# A nanobody against a helix-and-strand surface

The surface our nanobody covers is part helix and part strand, with aromatic and aliphatic side chains alongside charged ones. It belongs to a large polyvalent protein associated domain-containing protein from Eubacteriales.

Here is the target: MSDIEEILAALTPKWFDRATVYTGSEGEFRYRFRREKETVSAAVYTRLCYEKAEDVEEREFPRDEQGVESLRQWVAERYQSFLSSNKG

And here is the starting nanobody: QVQLQESGGGLVQAGGSLRLSCAASAALDDFFYVGWYRQAPGKERAAAAAANDDGSTWAADSVKGRFTISRDNAKNTVYLQMNSLKPEDTAVYYCAALPYSPDLKLYWGQGTQVTVSS

Co-folded model of the target and the binder:
């Protein structure tokens, strides 16, 4: 069981009221959330910091319960895809 | 670095109660999230009960109504009150916490054993 799954499960819309940017990692998999006015941007990438990574995928989600659920699902799916790509 | 230390586990008869404690090395109001997790023999670790910083709590269906999470900020301690214990509650119980930080990191305790006999 990985910590990213538990961190994602803990997220709520109110979480994003405390800071503009959050970053995290699970091994080489990295993720970043940025609060916007009515949305949150989620980015996933590997190995480097967000500003230098060459494989950044980003997506915006509404800052409500449905949007945060979609954010959790998207990041979890990207993490599983990363794990599959790094097998073997 | 945050350190978490569980205590209060032990052997108890079915129908009994236990109160688990998790002492934190940092002030509890510095955490977005605190939770209790359990890992039964041969199973994956699963969430049992959790609390956010806004006072909202959650409990898994299997323990709802029986387990209550709470905080004592003066003692920097999180509690899990476990009532009406059943043999299927036998597990190692872990506390976990997610502090307010731009660098997201979940912290875990070492675990405490709870054994419920019939």
């Amino acid at each position: 069981m990985s910590d990213i799954e538990e961190i994602l499960a803990a997220l709520t819309p109110k979480w994003f009221d405390r800071a503009t940017v959050y970053t995290g990692s699970e091994g080489e998999f990295r993720y970043r959330f940025r609060r916007e006015k009515e949305t949150v941007s989620a980015a996933v990438y590997t190995r480097l910091c967000y500003e230098k990574a060459e494989d950044v995928e980003e997506r915006e989600f509404p800052r409500d319960e449905q949007g945060v659920e979609s954010l959790r699902q998207w990041v979890a799916e990207r993490y599983q895809s990363f794990l599959s790509s790094n097998k073997g | 670095q945050v350190q978490l230390q569980e205590s209060g586990g032990g052997l108890v008869q079915a129908g009994g109660s236990l109160r688990l404690s998790c002492a934190a090395s940092a002030a509890l109001d510095d955490f977005f999230y605190v939770g209790w997790y359990r890992q039964a023999p041969g199973k994956e670790r699963a969430a049992a009960a959790a609390a956010n910083d806004d006072g909202s709590t959650w409990a898994a269906d299997s323990v709802k109504g029986r387990f209550t999470i709470s905080r004592d900020n003066a003692k920097n301690t999180v509690y899990l009150q476990m009532n009406s214990l059943k043999p299927e509650d036998t597990a190692v119980y872990y506390c976990a916490a997610l502090p307010y930080s731009p660098d997201l990191k979940l912290y875990w305790g070492q675990g405490t054993q709870v054994t419920v006999s019939s």

Numbering is sequential along each chain, with no antibody scheme. Every structure and outcome you will meet is computed, and none is measured. Each step makes one or more swaps in the current lead, the best design so far.

## D54I

We begin in CDR2, where Asp54 only grazes target Lys14. With isoleucine there, the modelled interaction gets much weaker. No reliable pose emerges, and so faint a contact doesn't explain the loss.

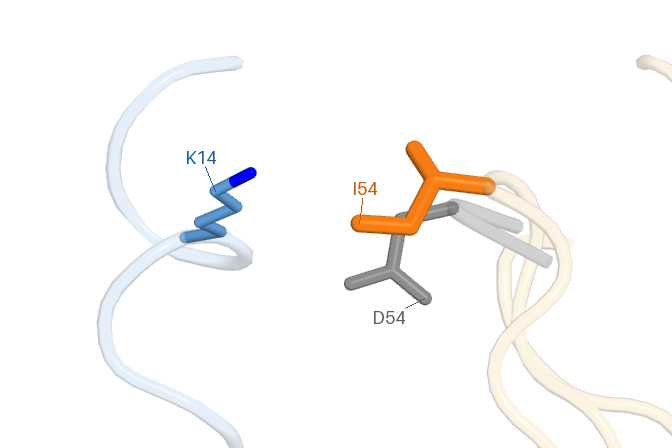
D54I laid onto the earlier pose, with the old side chain gray, the new one orange and target Lys14 blue. Dashes in these pictures mark polar contacts in a single prediction; the text follows the consensus of the predictions, so the two can differ.

## D29S/Y100L/D103E

In CDR1, Asp29 has no lasting contact. In CDR3, Tyr100 packs against target Arg18 and hydrogen-bonds to it, while Asp103 brushes target Thr23. The result is a far better predicted binder and becomes the current lead.

Leu100 still rests on Arg18, without the hydrogen bond, and the other two positions stay marginal. Binder Leu106 loses touch with target Ile7. These contacts don't explain the gain, and we can't credit any one swap.

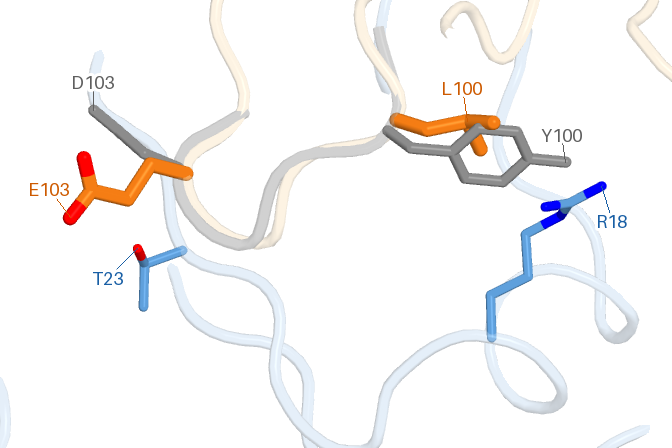
Y100L and D103E beside target Arg18 and Thr23.

## L98D

Leu98, in CDR3, lies against target Ile7 and Trp15. The calculation strongly disfavors aspartate here and finds no convincing pose. Burying a charge against those nonpolar groups probably costs too much.

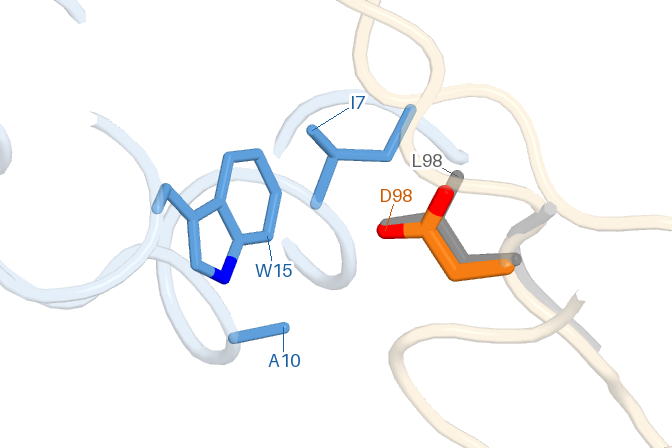
L98D on the earlier pose, with target Ile7, Ala10 and Trp15.

## D53R/L100I/L104F

Asp53 in CDR2 forms a salt bridge with target Arg18, which Leu100 also touches. Leu104 in CDR3 nestles among target Ile7, Trp15, Tyr22, Thr23 and Phe33, and its backbone hydrogen-bonds to that of Thr23.

Together these swaps are predicted to be very harmful, leaving the pose uncertain. Arginine may repel Arg18, or phenylalanine may crowd the leucine's site.

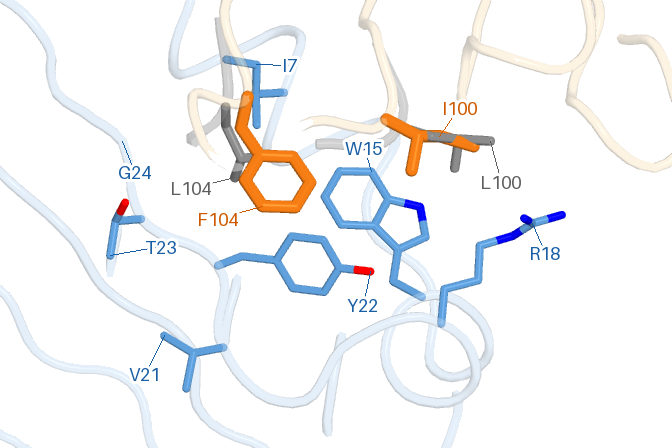
L104F and L100I on the earlier pose, near target Ile7, Trp15, Arg18 and Tyr22.

## F32L/L100P/L104E

Now CDR1's Phe32, which meets target Trp15 and Tyr22, changes along with those same two leucines. We get a much poorer predicted binder, with no settled pose. Glutamate in Leu104's greasy surroundings is one suspect, though proline could also distort the loop.

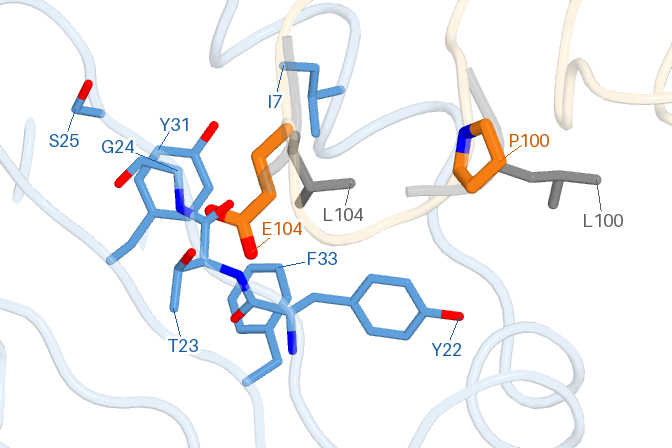
L104E and L100P on the earlier pose, near target Ile7, Tyr22, Thr23 and Phe33.

## L100D

What about an acid in place of Leu100, right against target Arg18? The swap is predicted to be harmless, with no clear gain, so the current lead stays. Asp100 keeps the packing and adds a salt bridge, whose benefit may be offset by the cost of shedding water.

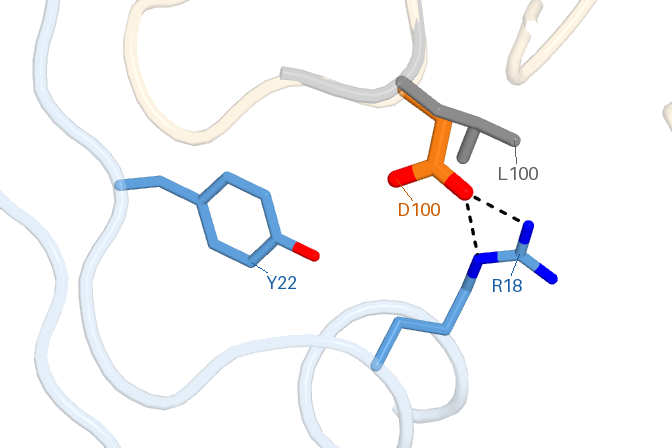
L100D with target Arg18 and Tyr22.

## F32M/D53S/L100E

This step replaces Phe32, next to target Trp15 and Tyr22, and both partners of target Arg18. The modelled interaction becomes far weaker, and the nanobody can't be placed reliably. Since position 100 has just tolerated an acid, the lost ring or the lost Asp53 salt bridge seems the likelier cause.

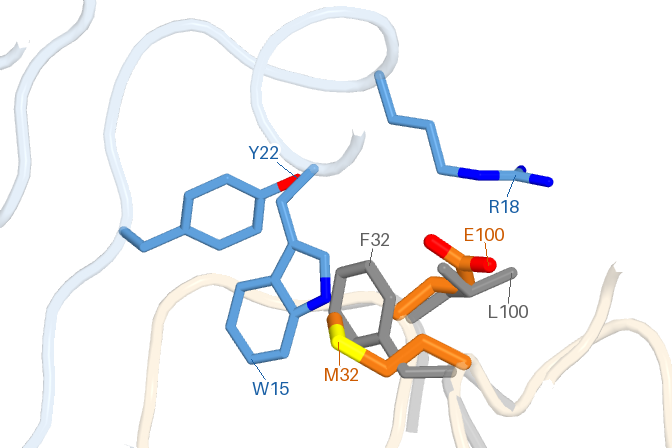
F32M and L100E on the earlier pose, with target Trp15, Arg18 and Tyr22.

## F32Y

Here we add just a hydroxyl to the ring touching target Trp15 and Tyr22. It is heavily disfavored by the calculation. Tyr32 keeps Trp15 but loses Tyr22, although binder Leu104 gains target Tyr31 and Leu106 regains target Ile7. Accommodating the polar hydroxyl may displace the ring.

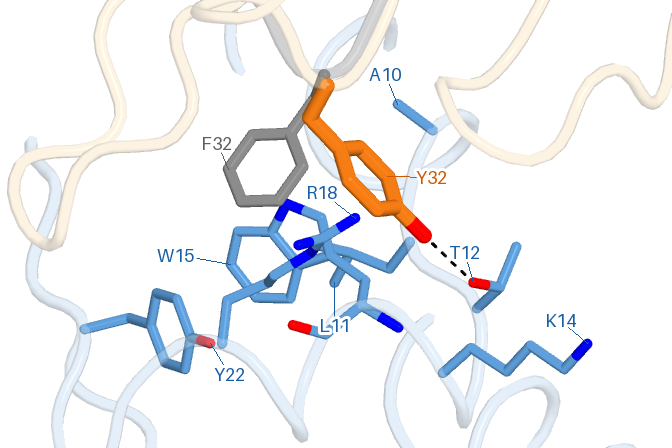
F32Y amid target residues including Ala10, Lys14, Trp15 and Tyr22.

## L98N

We return to Leu98, against target Ile7 and Trp15, with asparagine. This makes a far poorer predicted binder, lacking a dependable pose. Asparagine is neutral, so polarity even without charge appears unwelcome here.

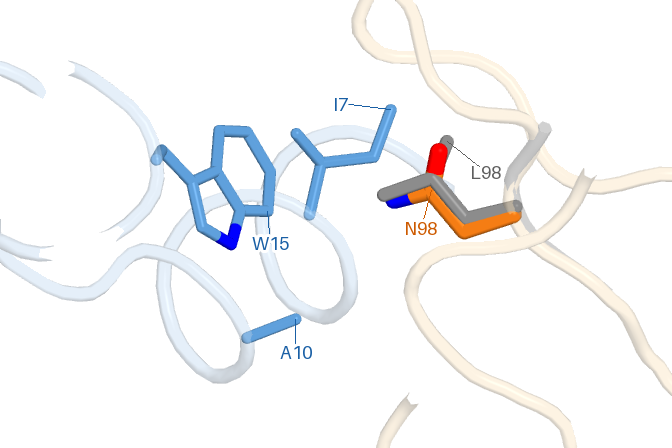
L98N on the earlier pose, with target Ile7, Ala10 and Trp15.

## P102Q/E103L/L104I

This stretch of CDR3 runs along target Thr23: Pro102 and Leu104 make backbone hydrogen bonds to it, and Glu103 skims it. The calculation comes down hard against the trio and yields no clear pose. Isoleucine's earlier branching might fit Leu104's site badly, but that swap isn't isolated.

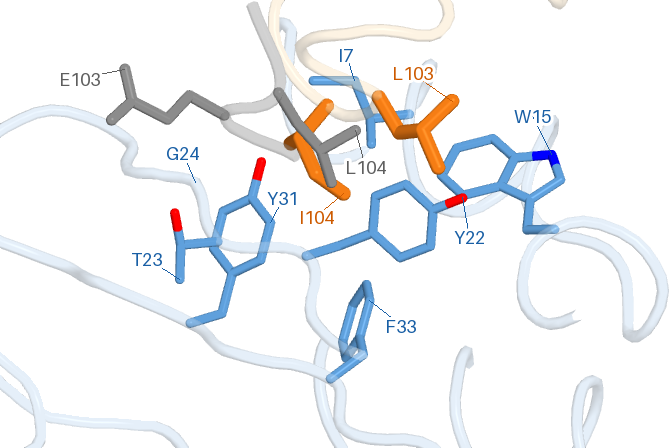
L104I and E103L on the earlier pose, near target Ile7, Trp15, Tyr22 and Thr23.

## F32W

Next, tryptophan takes Phe32's place against target Trp15 and Tyr22. The modelled interaction gets weaker, though less drastically than with tyrosine. Trp32 keeps both partners and reaches target Arg18, while binder Leu106 regains target Ile7. Despite the added contacts, the bigger ring presumably fits less comfortably.

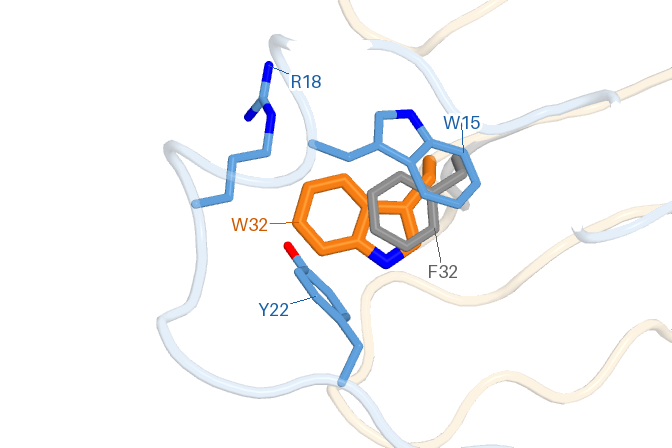
F32W with target Trp15, Arg18 and Tyr22.

## P102V

Pro102, paired backbone to backbone with target Thr23, becomes valine. This is a better predicted binder, and we carry it forward as the current lead. The same hydrogen bond remains, so the contacts offer no explanation. Perhaps valine's liking for extended conformations helps the loop lie along the target's strand.

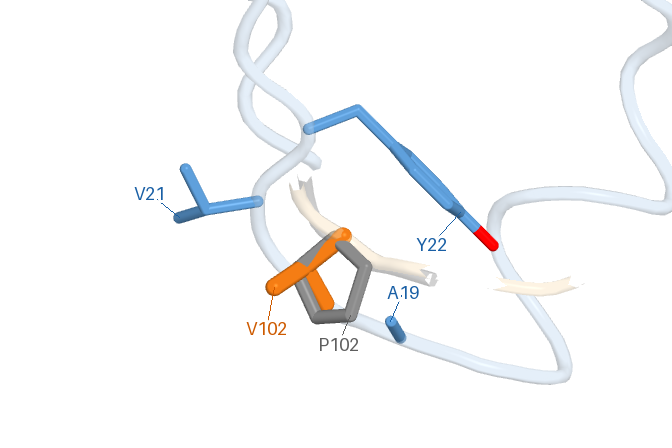
P102V with target Ala19, Val21 and Tyr22.

## L98I/E103V/L106R

Leu98 touches target Ile7 and Trp15, Glu103 grazes target Thr23, and Leu106 leans on target Asp3 and Glu6. Changing all three is predicted to do great harm, and no trustworthy pose results. Arginine might seem suited to those acids, but any attraction may be outweighed by disturbed leucine packing.

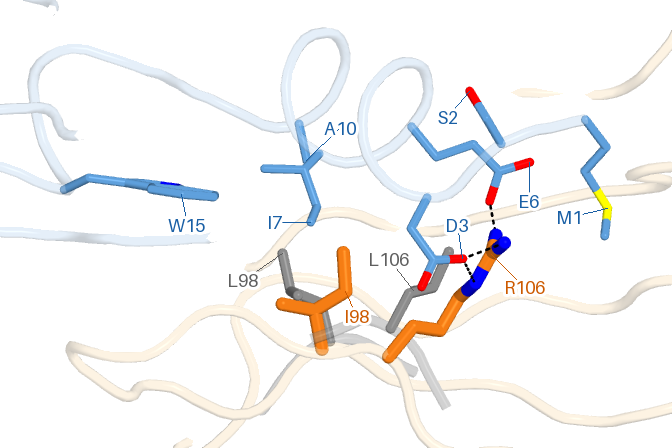
L106R and L98I near target Asp3, Glu6, Ile7 and Trp15.

## F32A/Y33V/V102I

In CDR1, Phe32 contacts target Trp15 and Tyr22, and Tyr33 covers target Ala10. In CDR3, Val102 pairs with target Thr23. Predicted binding drops sharply with these swaps. Ala32 retains only Trp15, Val33 hardly reaches Ala10, and Ile102 keeps the backbone bond, which points toward the shrunken CDR1 side chains.

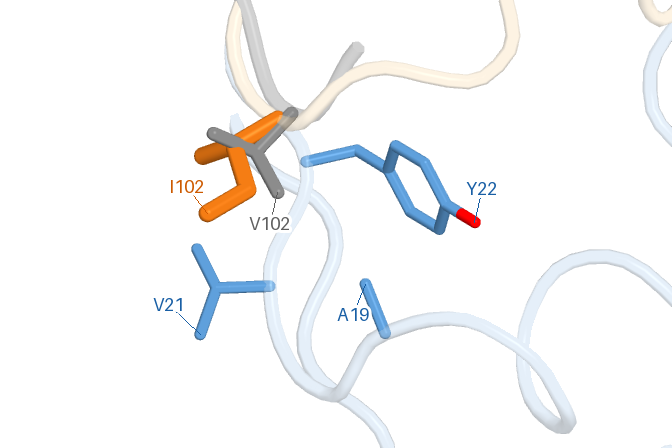
V102I with target Ala19, Val21 and Tyr22.

## Y33K

Now binder Tyr33, over target Ala10, changes alone. Lysine is strongly disfavored by the calculation. It still touches Ala10, and binder Phe32 gains target Arg18, but a flexible, charged chain probably covers this helix less well than a flat ring.

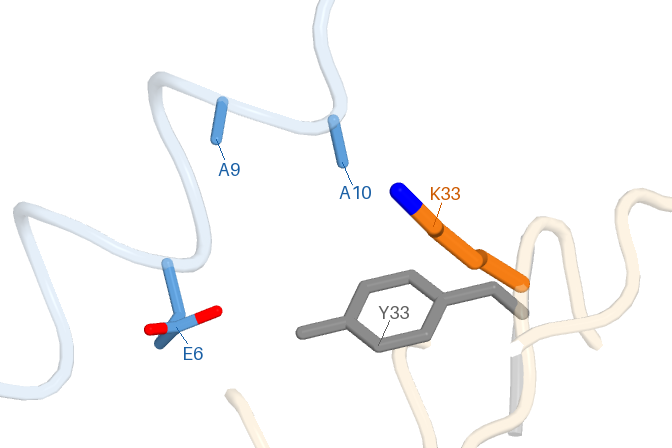
Y33K with target Glu6, Ala9 and Ala10.

## L98D, with Val102 present

Aspartate again replaces the leucine against target Ile7 and Trp15, now in the updated lead. Once more the modelled interaction is much weaker and the pose unresolved. The likely penalty for burying a charge persists.

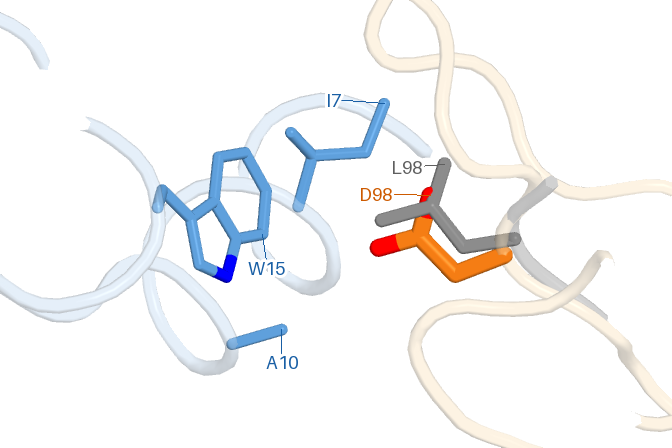
L98D on the earlier pose, beside target Ile7, Ala10 and Trp15.

## F32I/S101G/V102S

Phe32 sits on target Trp15 and Tyr22, CDR3's Ser101 brushes that same tyrosine, and Val102 bonds to target Thr23. Out comes a much poorer predicted binder.

Those contacts survive, and Ser102 adds a hydrogen bond to Thr23, but framework Tyr37 loses its hydrogen bond to target Glu6. That loss, the missing ring or a floppier loop could be responsible.

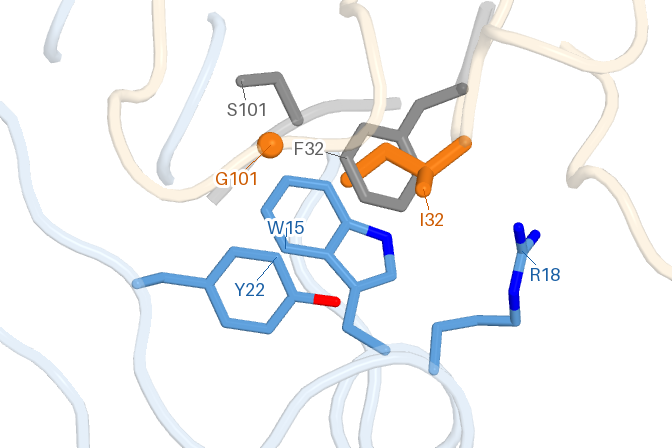
F32I and S101G with target Trp15, Arg18 and Tyr22.

## V102L/L104Y/L106Y

Val102 and Leu104 pair with target Thr23, Leu104 also touches target Ile7, Trp15 and Tyr22, and Leu106 meets target Asp3 and Glu6. Enlarging all three is predicted to be very harmful. No credible pose appears, possibly because the tyrosines are too bulky.

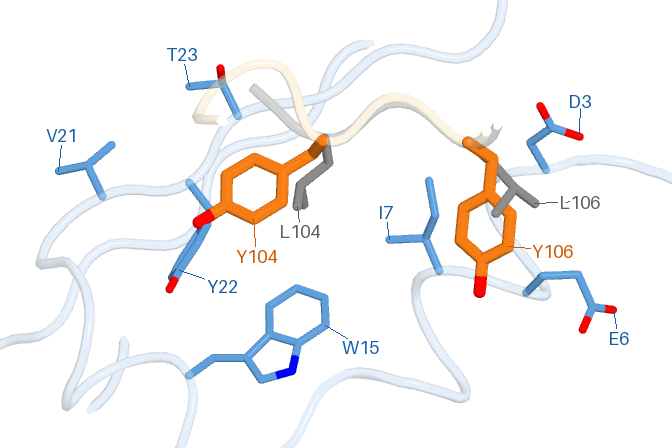
L104Y and L106Y on the earlier pose, near target Asp3, Glu6, Ile7, Trp15 and Tyr22.

## The overall best: D29S/Y100L/P102V/D103E

The design we end with is a far better predicted binder than the start, and its interface is modelled with confidence.

Its sequence is: QVQLQESGGGLVQAGGSLRLSCAASAALSDFFYVGWYRQAPGKERAAAAAANDDGSTWAADSVKGRFTISRDNAKNTVYLQMNSLKPEDTAVYYCAALPLSVELKLYWGQGTQVTVSS

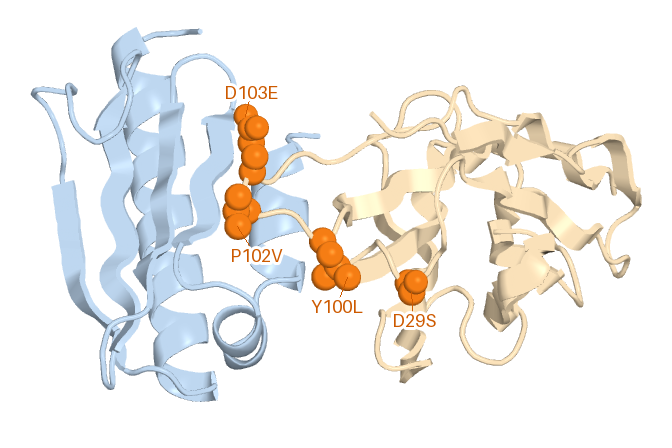
The final complex, with the target pale blue, the binder pale orange and the changed side chains as orange spheres.

So what does this target want? The predictions favor a nonpolar core, with binder Phe32, Leu98 and Leu104 gathered around target Trp15 and its neighbors Ile7 and Tyr22. Phenylalanine is preferred to the larger aromatics at 32, leucine to polar residues at 98, and tyrosine to lysine at 33. Leucine also looks safest at 104 and 106, though those change only in combination.

Around that core, the favored model pairs the backbones of Val102 and Leu104 with target Thr23, with valine preferred to proline at 102. Framework Tyr37 and Trp108 hydrogen-bond to target Glu6 and Asp3, respectively. Position 100 accepts leucine or aspartate beside target Arg18.

The predictions argue against putting polar groups into the core, giving up the rings at 32 and 33, or adding bulk just to gain contacts.